A phenylalanine on a β-strand, flanked by a lysine and a leucine, marks this site on microtubule-associated protein 1 light chain 3 gamma from Osteoglossocephalai. The binder is a nanobody. All structures and outcomes here are computed predictions, plausible but untested by experiment.

Target sequence: MAPFEKSMEMMPFKQRKCLATRKDEVCSIRSKFPNKLPVIVERYIREKTLPLLDKTKFLVPSELTLGQFLCLLRNKIALDSSQTLFLLVAEKSMSCMSSSMGDIYSHHRDADGFLYITYASQEVFGAPQLAARLPS

Starting nanobody: EVQLVESGGGVVQPGRSLRLSCAASGFTYDNYIDHWVRQAPGKGLEWIGWINSGGNTNYNPSLKSLVTISRDDSTNTLYLQMNSLRAEDTAIYYCARFDEVNDIIYFNYWGKGTLVTVSS

Co-folded model of the target and the binder:
Amino acid sequence: MAPFEKSMEMMPFKQRKCLATRKDEVCSIRSKFPNKLPVIVERYIREKTLPLLDKTKFLVPSELTLGQFLCLLRNKIALDSSQTLFLLVAEKSMSCMSSSMGDIYSHHRDADGFLYITYASQEVFGAPQLAARLPS
Amino acid sequence: EVQLVESGGGVVQPGRSLRLSCAASGFTYDNYIDHWVRQAPGKGLEWIGWINSGGNTNYNPSLKSLVTISRDDSTNTLYLQMNSLRAEDTAIYYCARFDEVNDIIYFNYWGKGTLVTVSS
């Protein structure tokens, strides 16, 4: 009972909204902000130690580097310097900190038009992936 | 489109203070957050702190006693006051702004940076 009630509160964006709605949102965003990339940032569904973001939708300029994005994202989720943050892009992708968000988007965007990024601590991932250790 | 331009960098002796400026131009939304970030040679980006449109601030705990962030709304200018500078404070200092519009957070722009060199 309690775990089910808690898990319903934390439904992933794709489970909260149907494909048609998600495509309409991307279309609306791209119309209003043609020079920005629509990105969904979510906590890994089994993550238990990192805090949730209060908002999941981000618009980022294509020239923003992954490192710049991560630097500000760590601040937004209020991690202290000792906490490790791992990012998954398309579950299995590996990304360089100097990669532009535009390049990541072009290679890894979802069919609905959003780029999906998941964050977690290292101990909850079992697959190889890029460690997003922020300097600080 | 918002443009951010940092200034005030240069060579400064250890123990001295320095104030950096970030001039913002372009359209300003109601809700925004301005950040200071630095990158020392050969190192990654280190977040210094932010100030939001309401005047609230938050700082990197390791730098909190050394820095103060302020903003002059009449000139649309962000400031970073740094005290008791040390050699390890040598870095390129950047300002960045992102806005909130409804349920969306977005990154608007990063400045080109201003170099601070702390040396005798």
């Amino acid at each position: 009972m309690a775990p089910f009630e808690k898990s319903m509160e934390m439904m992933p964006f794709k489970q909260r909204k149907c494909l048609a709605t998600r495509k309409d949102e991307v279309c609306s965003i791209r119309s209003k902000f043609p020079n920005k990339l629509p990105v969904i940032v979510e906590r890994y569904i089994r993550e238990k130690t990192l805090p949730l973001l209060d908002k999941t939708k981000f618009l980022v300029p294509s020239e923003l580097t992954l490192g710049q994005f991560l630097c500000l994202l760590r601040n937004k989720i209020a991690l202290d310097s000792s906490q490790t943050l791992f990012l998954l892009v398309a579950e299995k992708s590996m990304s360089c900190m100097s990669s532009s968000m535009g390049d990541i988007y072009s290679h890894h965007r979802d069919a609905d038009g959003f780029l999906y990024i998941t964050y977690a601590s290292q101990e909850v991932f079992g697959a190889p992936q890029l460690a997003a250790r922020l300097p600080s | 489109e918002v443009q951010l331009v940092e200034s005030g960098g240069g060579v400064v002796q250890p123990g001295r203070s320095l104030r950096l400026s970030c001039a913002a131009s372009g359209f300003t939304y109601d809700n925004y957050i301005d950040h200071w970030v630095r990158q020392a040679p050969g190192k990654g980006l280190e977040w210094i702190g932010w100030i939001n449109s309401g005047g609230n601030t938050n700082y990197n705990p390791s730098l909190k006693s050394l820095v103060t962030i302020s903003r002059d709304d009449s000139t649309n200018t962000l400031y970073l006051q740094m005290n008791s500078l040390r050699a390890e404070d040598t870095a390129i200092y950047y300002c960045a702004r992102f806005d909130e519009v409804n349920d969306i957070i977005y990154f608007n722009y990063w400045g080109k940076g201003t170099l601070v060199t702390v040396s005798s």

Numbering is sequential along each chain and follows no antibody scheme. The phenylalanine is target Phe58, and the nanobody's CDR3 loop lies beside its strand. Framework residues Val37, Leu45, Trp47 and Trp110 cover the target helix carrying Gln68, Cys71, Leu72 and Asn75. Each variant is built on the current lead, initially this starting design.

## Variant 1: p.Phe107Pro

In CDR3, p.Phe107Pro replaces a ring that only grazes target Lys36 and Leu59. The variant ranks worse than the start and is dropped. No reliable pose emerges, so contacts cannot explain the result, though proline may restrict the loop's shape and cannot donate a backbone hydrogen bond.

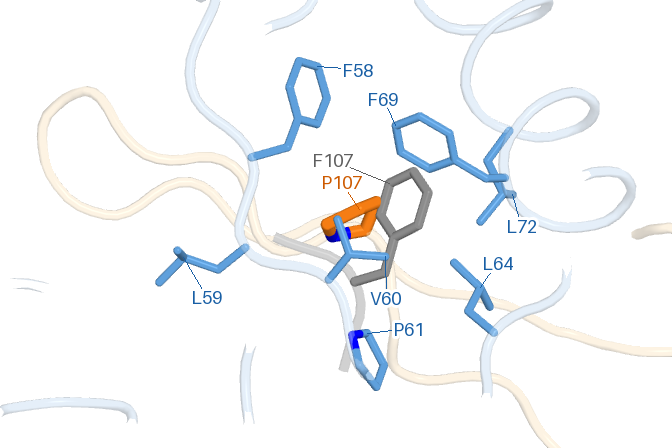
The site of p.Phe107Pro, with the old side chain in gray, the new one in orange, and target residues including Phe58, Leu59 and Leu64 in blue. Throughout, dashed lines are the polar contacts of just the one model drawn; only those that persist from model to model count as bonds in the text.

## Variant 2: p.Ile105Trp

The mutation p.Ile105Trp enlarges a CDR3 residue in light contact with target Lys55, Lys57, Phe58 and Leu59. It ranks better and becomes the current lead. The tryptophan packs against target Ile29, Pro38, Lys57, Phe58, Leu59 and Phe114, while binder Phe98 gains contact with Phe58. The broad ring probably buries nonpolar surface that isoleucine cannot reach.

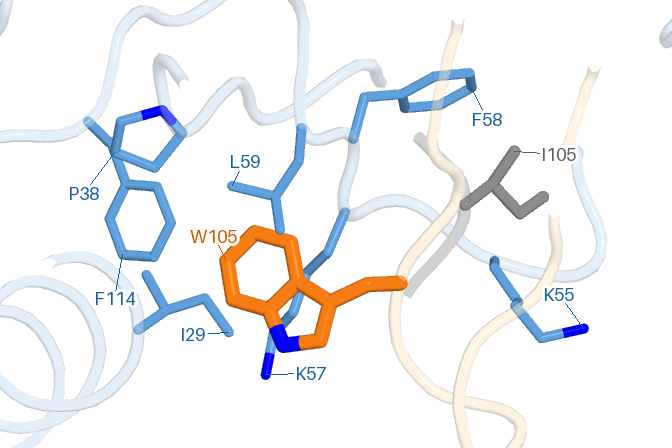
The mutation p.Ile105Trp among target Ile29, Pro38, Lys57, Phe58, Leu59 and Phe114.

## Variant 3: p.His35Phe

In CDR1, p.His35Phe changes a residue resting on target Leu72 and Asn75. This variant ranks far worse than the current lead, so His35 stays. The complex has no dependable pose. Phenylalanine may be too bulky here, or may lack a polarity the position needs.

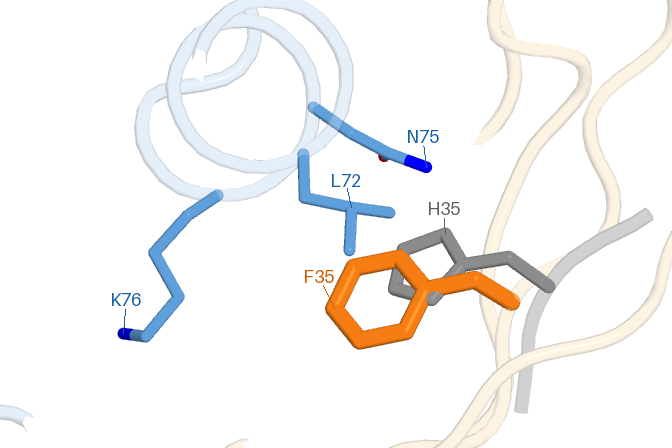
The mutation p.His35Phe beside target Leu72, Asn75 and Lys76.

## Variant 4: p.Asp103Tyr and p.Trp105Ile

Here p.Asp103Tyr alters a CDR3 residue that skims target Lys55, and p.Trp105Ile removes the ring lying against the target strand, Ile29, Pro38 and Phe114. The pair ranks far worse and is discarded. The nanobody cannot be placed with confidence. Undoing variant 2 probably accounts for some of the loss, but the tyrosine's share is unknown.

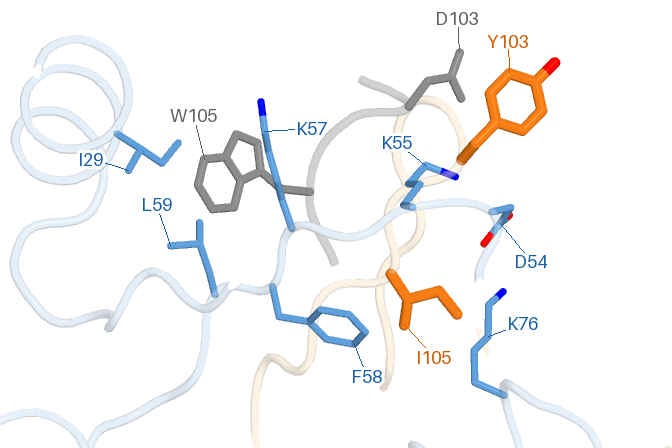
The mutations p.Trp105Ile and p.Asp103Tyr, laid onto the earlier design's pose, near target Lys55, Lys57, Phe58 and Leu59.

## Variant 5: p.Glu100Tyr and p.Asn108Tyr

Within CDR3, p.Glu100Tyr removes an acid that forms salt bridges with target Lys55 and Lys76 but sits near the like-charged Asp54. Alongside it, p.Asn108Tyr replaces a residue that touches target Leu64 and pairs its backbone with Leu59. The variant ranks about level with the current lead, which is kept.

Tyr100 makes no lasting contact. Tyr108 keeps the backbone pairing, packs against target Phe58, Val60, Leu64, Phe69 and Leu72, and hydrogen-bonds to the Leu73 backbone, while binder Phe98 leaves Leu72. The added packing may offset the lost salt bridges.

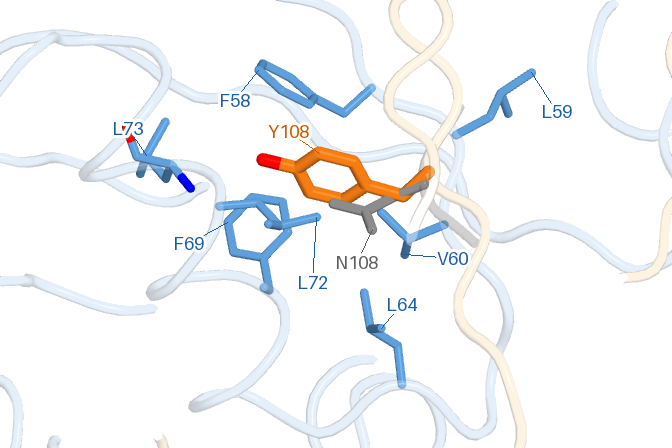
The mutation p.Asn108Tyr with target Phe58, Val60, Leu64, Phe69, Leu72 and Leu73.

## Variant 6: p.Tyr106Ile

The CDR3 tyrosine replaced in p.Tyr106Ile hydrogen-bonds to target Asp54 and Lys76, lies against Lys55, Phe58 and Lys76, and pairs its backbone with Lys57 and Leu59. The variant ranks far better and takes over as the current lead.

The pose shifts, and Ile106 settles on target Phe33 and Leu59. Binder Trp105 takes the tyrosine's former place, Phe107 sits among target Val60, Leu64, Phe69 and Leu72, and binder Asp103 gains a salt bridge with target Lys57. The loop appears to slide by one residue along the strand, so the benefit probably comes from several side chains fitting better together.

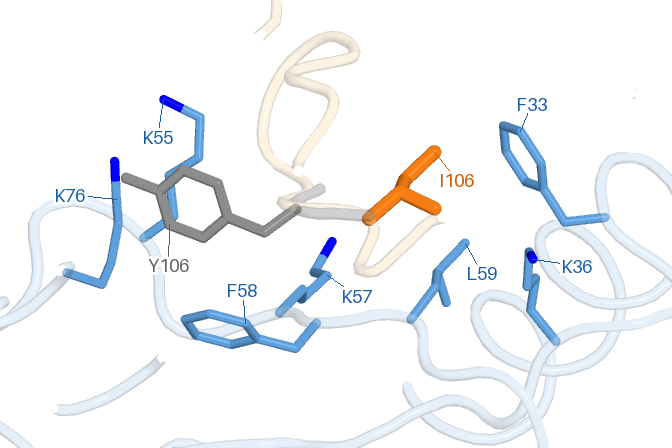
The mutation p.Tyr106Ile with target Phe33, Lys55, Phe58, Leu59 and Lys76.

## Variant 7: p.Phe107Trp

With p.Phe107Trp, a larger ring replaces one that contacts target Phe58, Val60, Leu64, Phe69 and Leu72, at a position backbone-paired with Leu59. The result ranks worse, and Phe107 is retained. Tryptophan keeps the pairing and reaches target Pro61 and Gln68 but loses Phe58, and binder Asn108 loses its backbone hydrogen bond to target Lys36. The ring may be too large to seat well in this hydrophobic pocket.

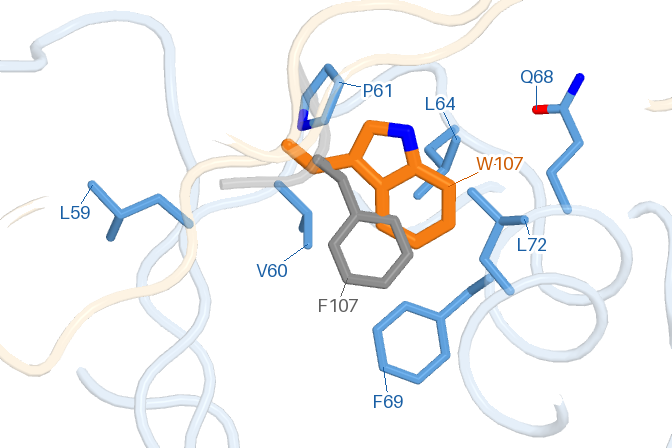
The mutation p.Phe107Trp amid target Val60, Pro61, Leu64, Gln68, Phe69 and Leu72.

## Variant 8: p.Glu100Tyr and p.Ile106Val

This variant combines p.Glu100Tyr, at an acid paired with target Lys55, and p.Ile106Val, at a residue resting on target Phe33 and Leu59. It ranks far worse, and neither mutation is kept. Tyr100 touches Lys55 without a salt bridge, and Val106 reaches only Leu59. The links from binder Asp103 to target Lys57 and from binder Trp105 to target Asp54 also disappear. Lost charge pairing and thinner packing may both contribute.

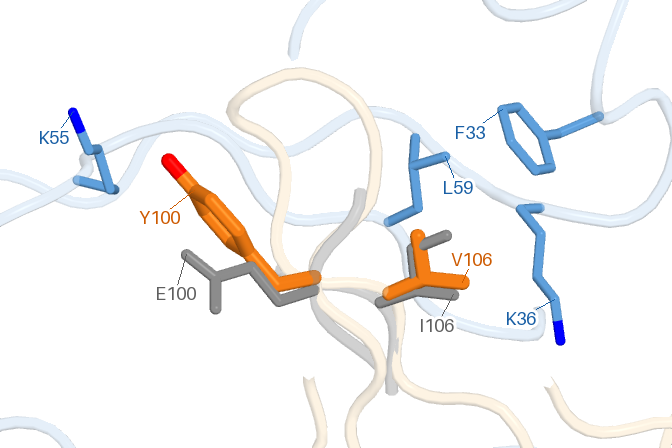
The mutations p.Ile106Val and p.Glu100Tyr with target Phe33, Lys36, Lys55 and Leu59.

## Variant 9: p.Asp103Asn

The mutation p.Asp103Asn neutralizes the CDR3 acid that forms a salt bridge with target Lys57. Against the current lead it ranks worse and is set aside. Asparagine only brushes target Lys55 and Lys57. Because the two side chains are similar in size, charge is the likely difference.

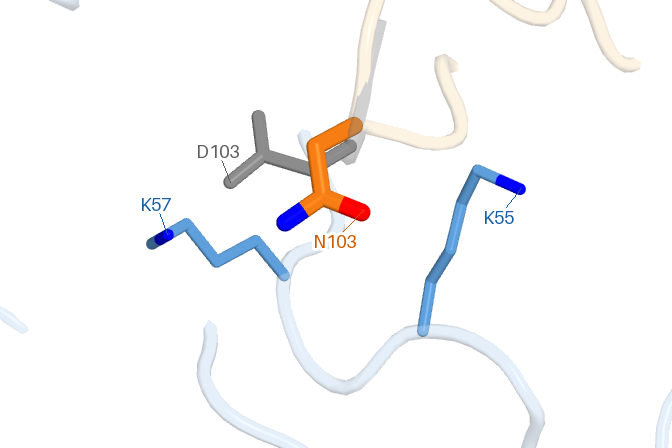
The mutation p.Asp103Asn near target Lys55 and Lys57.

## Variant 10: p.Ile104Leu

Next along CDR3, p.Ile104Leu reshapes a side chain lying against target Ile29, Lys57 and Leu59. The ranking is essentially unchanged, so Ile104 stays. Leucine trades target Ile29 for Phe33, and binder Ile106 picks up target Lys36. This surface seems to accept either aliphatic shape.

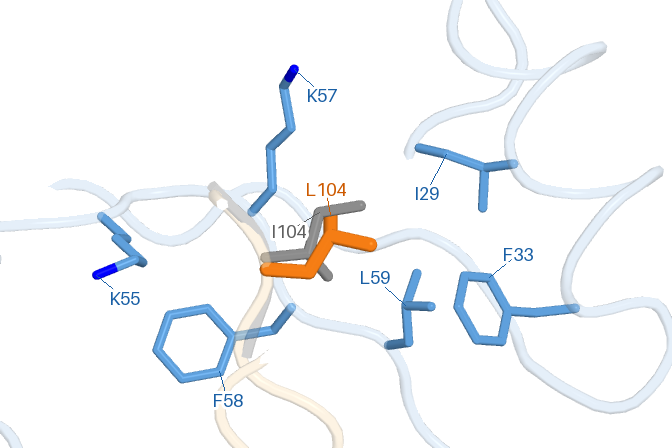
The mutation p.Ile104Leu with target Ile29, Phe33, Lys57 and Leu59.

## Variant 11: p.Phe107Ile

In p.Phe107Ile, an aliphatic side chain replaces the ring held by target Phe58, Val60, Leu64, Phe69 and Leu72. It ranks about the same, and the current lead stands. Isoleucine keeps the backbone pairing and most pocket contacts, exchanging target Phe58 for Pro61, so aromaticity appears dispensable. Binder Asn108 again loses its bond to target Lys36, suggesting that this loss alone does not explain variant 7.

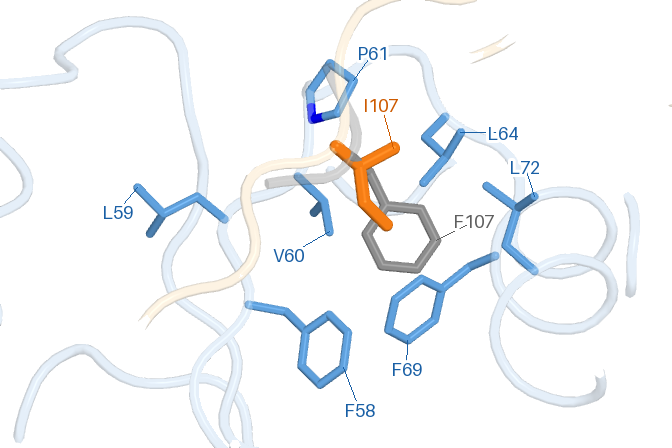
The mutation p.Phe107Ile amid target Phe58, Val60, Pro61, Leu64, Phe69 and Leu72.

## Variant 12: p.Asp103Ser

With p.Asp103Ser, a small hydroxyl side chain replaces the acid paired with target Lys57. The variant ranks worse, leaving Asp103 in place. Serine makes only glancing contact with target Lys55 and Lys57, and the bond from binder Asn108 to target Lys36 is lost. As with asparagine, polarity without charge seems insufficient.

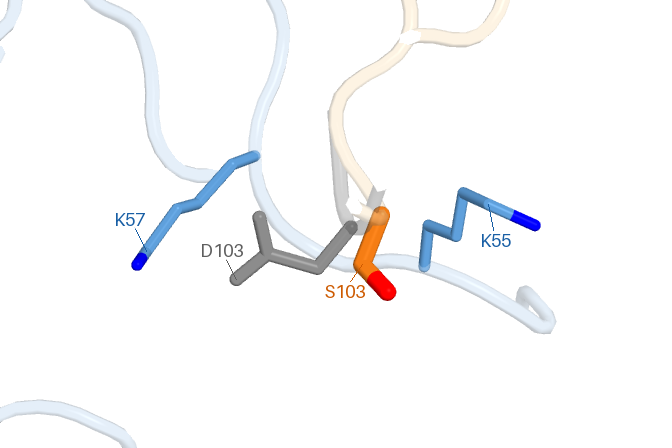
The mutation p.Asp103Ser near target Lys55 and Lys57.

## Variant 13: p.Asn102Asp

The mutation p.Asn102Asp adds a charge at a CDR3 position that scarcely reaches target Lys55. It ranks on a par with the current lead and is not adopted. Aspartate stays just as peripheral, probably too loosely placed to form a useful salt bridge.

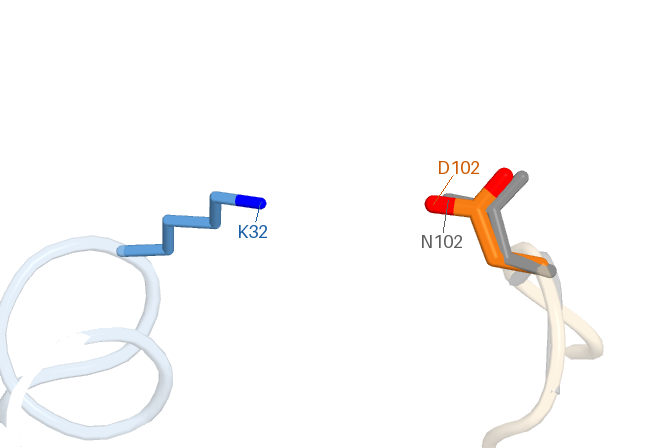
The mutation p.Asn102Asp with target Lys32.

## Variant 14: p.Val101Glu and p.Trp105Lys

Here p.Val101Glu changes a CDR3 residue with no consistent target contact. Its partner, p.Trp105Lys, removes a ring that hydrogen-bonds to target Asp54 and lies against Lys55, Phe58 and Lys76. Together they rank far worse and are rejected.

Glu101 forms a salt bridge with target Lys32. Lys105 keeps the backbone pairing but loses target Asp54 and Lys76, and binder Phe98 and Phe107 lose target Lys76 and Phe69, respectively. Swapping a ring for a positive charge among target lysines is a plausible cause, although neither mutation is tested alone.

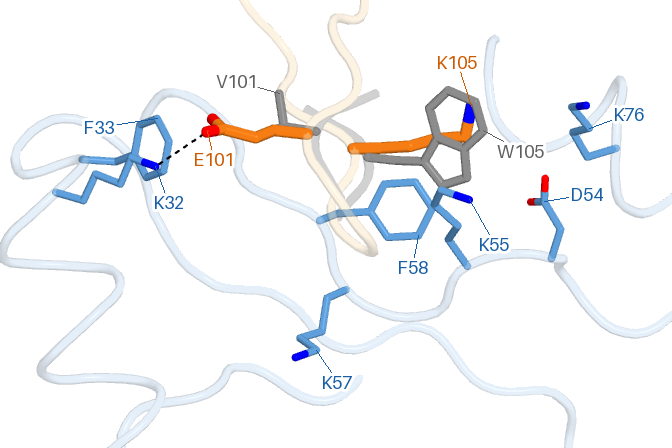
The mutations p.Trp105Lys and p.Val101Glu with target Lys32, Asp54, Lys55, Phe58 and Lys76.

## Variant 15: p.Ile33Glu and p.Asn108Gly

In CDR1, p.Ile33Glu replaces a residue just within reach of target Lys76. In CDR3, p.Asn108Gly changes one that makes a backbone hydrogen bond to target Lys36. The pair ranks better and becomes the current lead.

Glu33 forms a salt bridge with target Lys76, while Gly108 only grazes target Lys36 and Pro61. Binder Phe98 moves from target Leu72 to Phe58, and binder Trp105 loses its bond to target Asp54. The new charge pair is a reasonable explanation, but glycine's flexibility may also help, and the two effects cannot be separated.

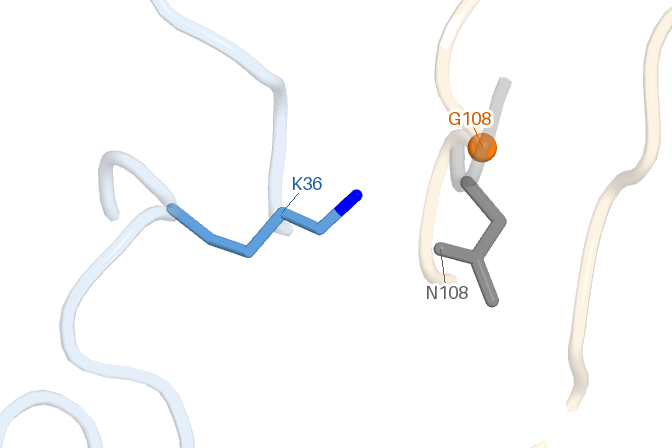
The mutation p.Asn108Gly beside target Lys36.

## The resulting design

The best design overall is variant 15: EVQLVESGGGVVQPGRSLRLSCAASGFTYDNYEDHWVRQAPGKGLEWIGWINSGGNTNYNPSLKSLVTISRDDSTNTLYLQMNSLRAEDTAIYYCARFDEVNDIWIFGYWGKGTLVTVSS

It carries p.Ile33Glu, p.Ile105Trp, p.Tyr106Ile and p.Asn108Gly, ranks far better than the start, and has a confidently predicted interface.

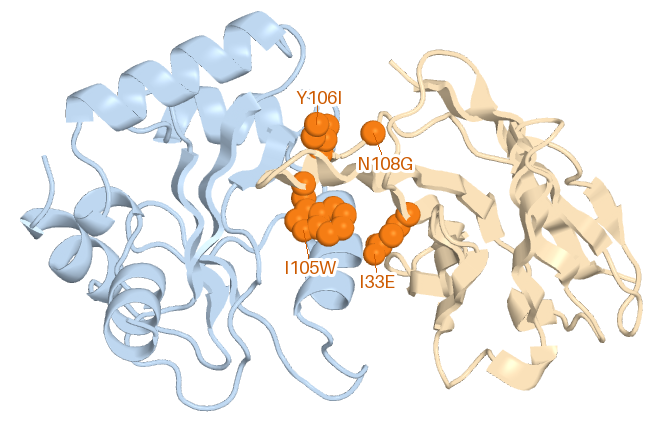
The whole final complex, with the target in pale blue, the binder in pale orange, and side chains that differ from the start as orange spheres.

## What the target wants

The predictions favor a CDR3 whose backbone pairs with target Lys57 and Leu59 and carries a run of hydrophobic side chains. On the binder, that means isoleucine or leucine at 104, tryptophan at 105 against target Phe58, isoleucine at 106 against target Phe33, and phenylalanine or isoleucine at 107 in the pocket. His35 and the framework's hydrophobic residues cover the neighboring target helix.

Around this core, the predictions favor acids that reach a target lysine. The clearest case is binder Asp103 with target Lys57. Support for binder Glu100 with Lys55 and Glu33 with Lys76 comes only from double mutations.

The predictions disfavor phenylalanine at binder position 35, a neutral residue at 103, tyrosine at 106, and proline or tryptophan at 107. Isoleucine at 105 is also less favored, while lysine at 105 and valine at 106 are suspect from paired mutations alone.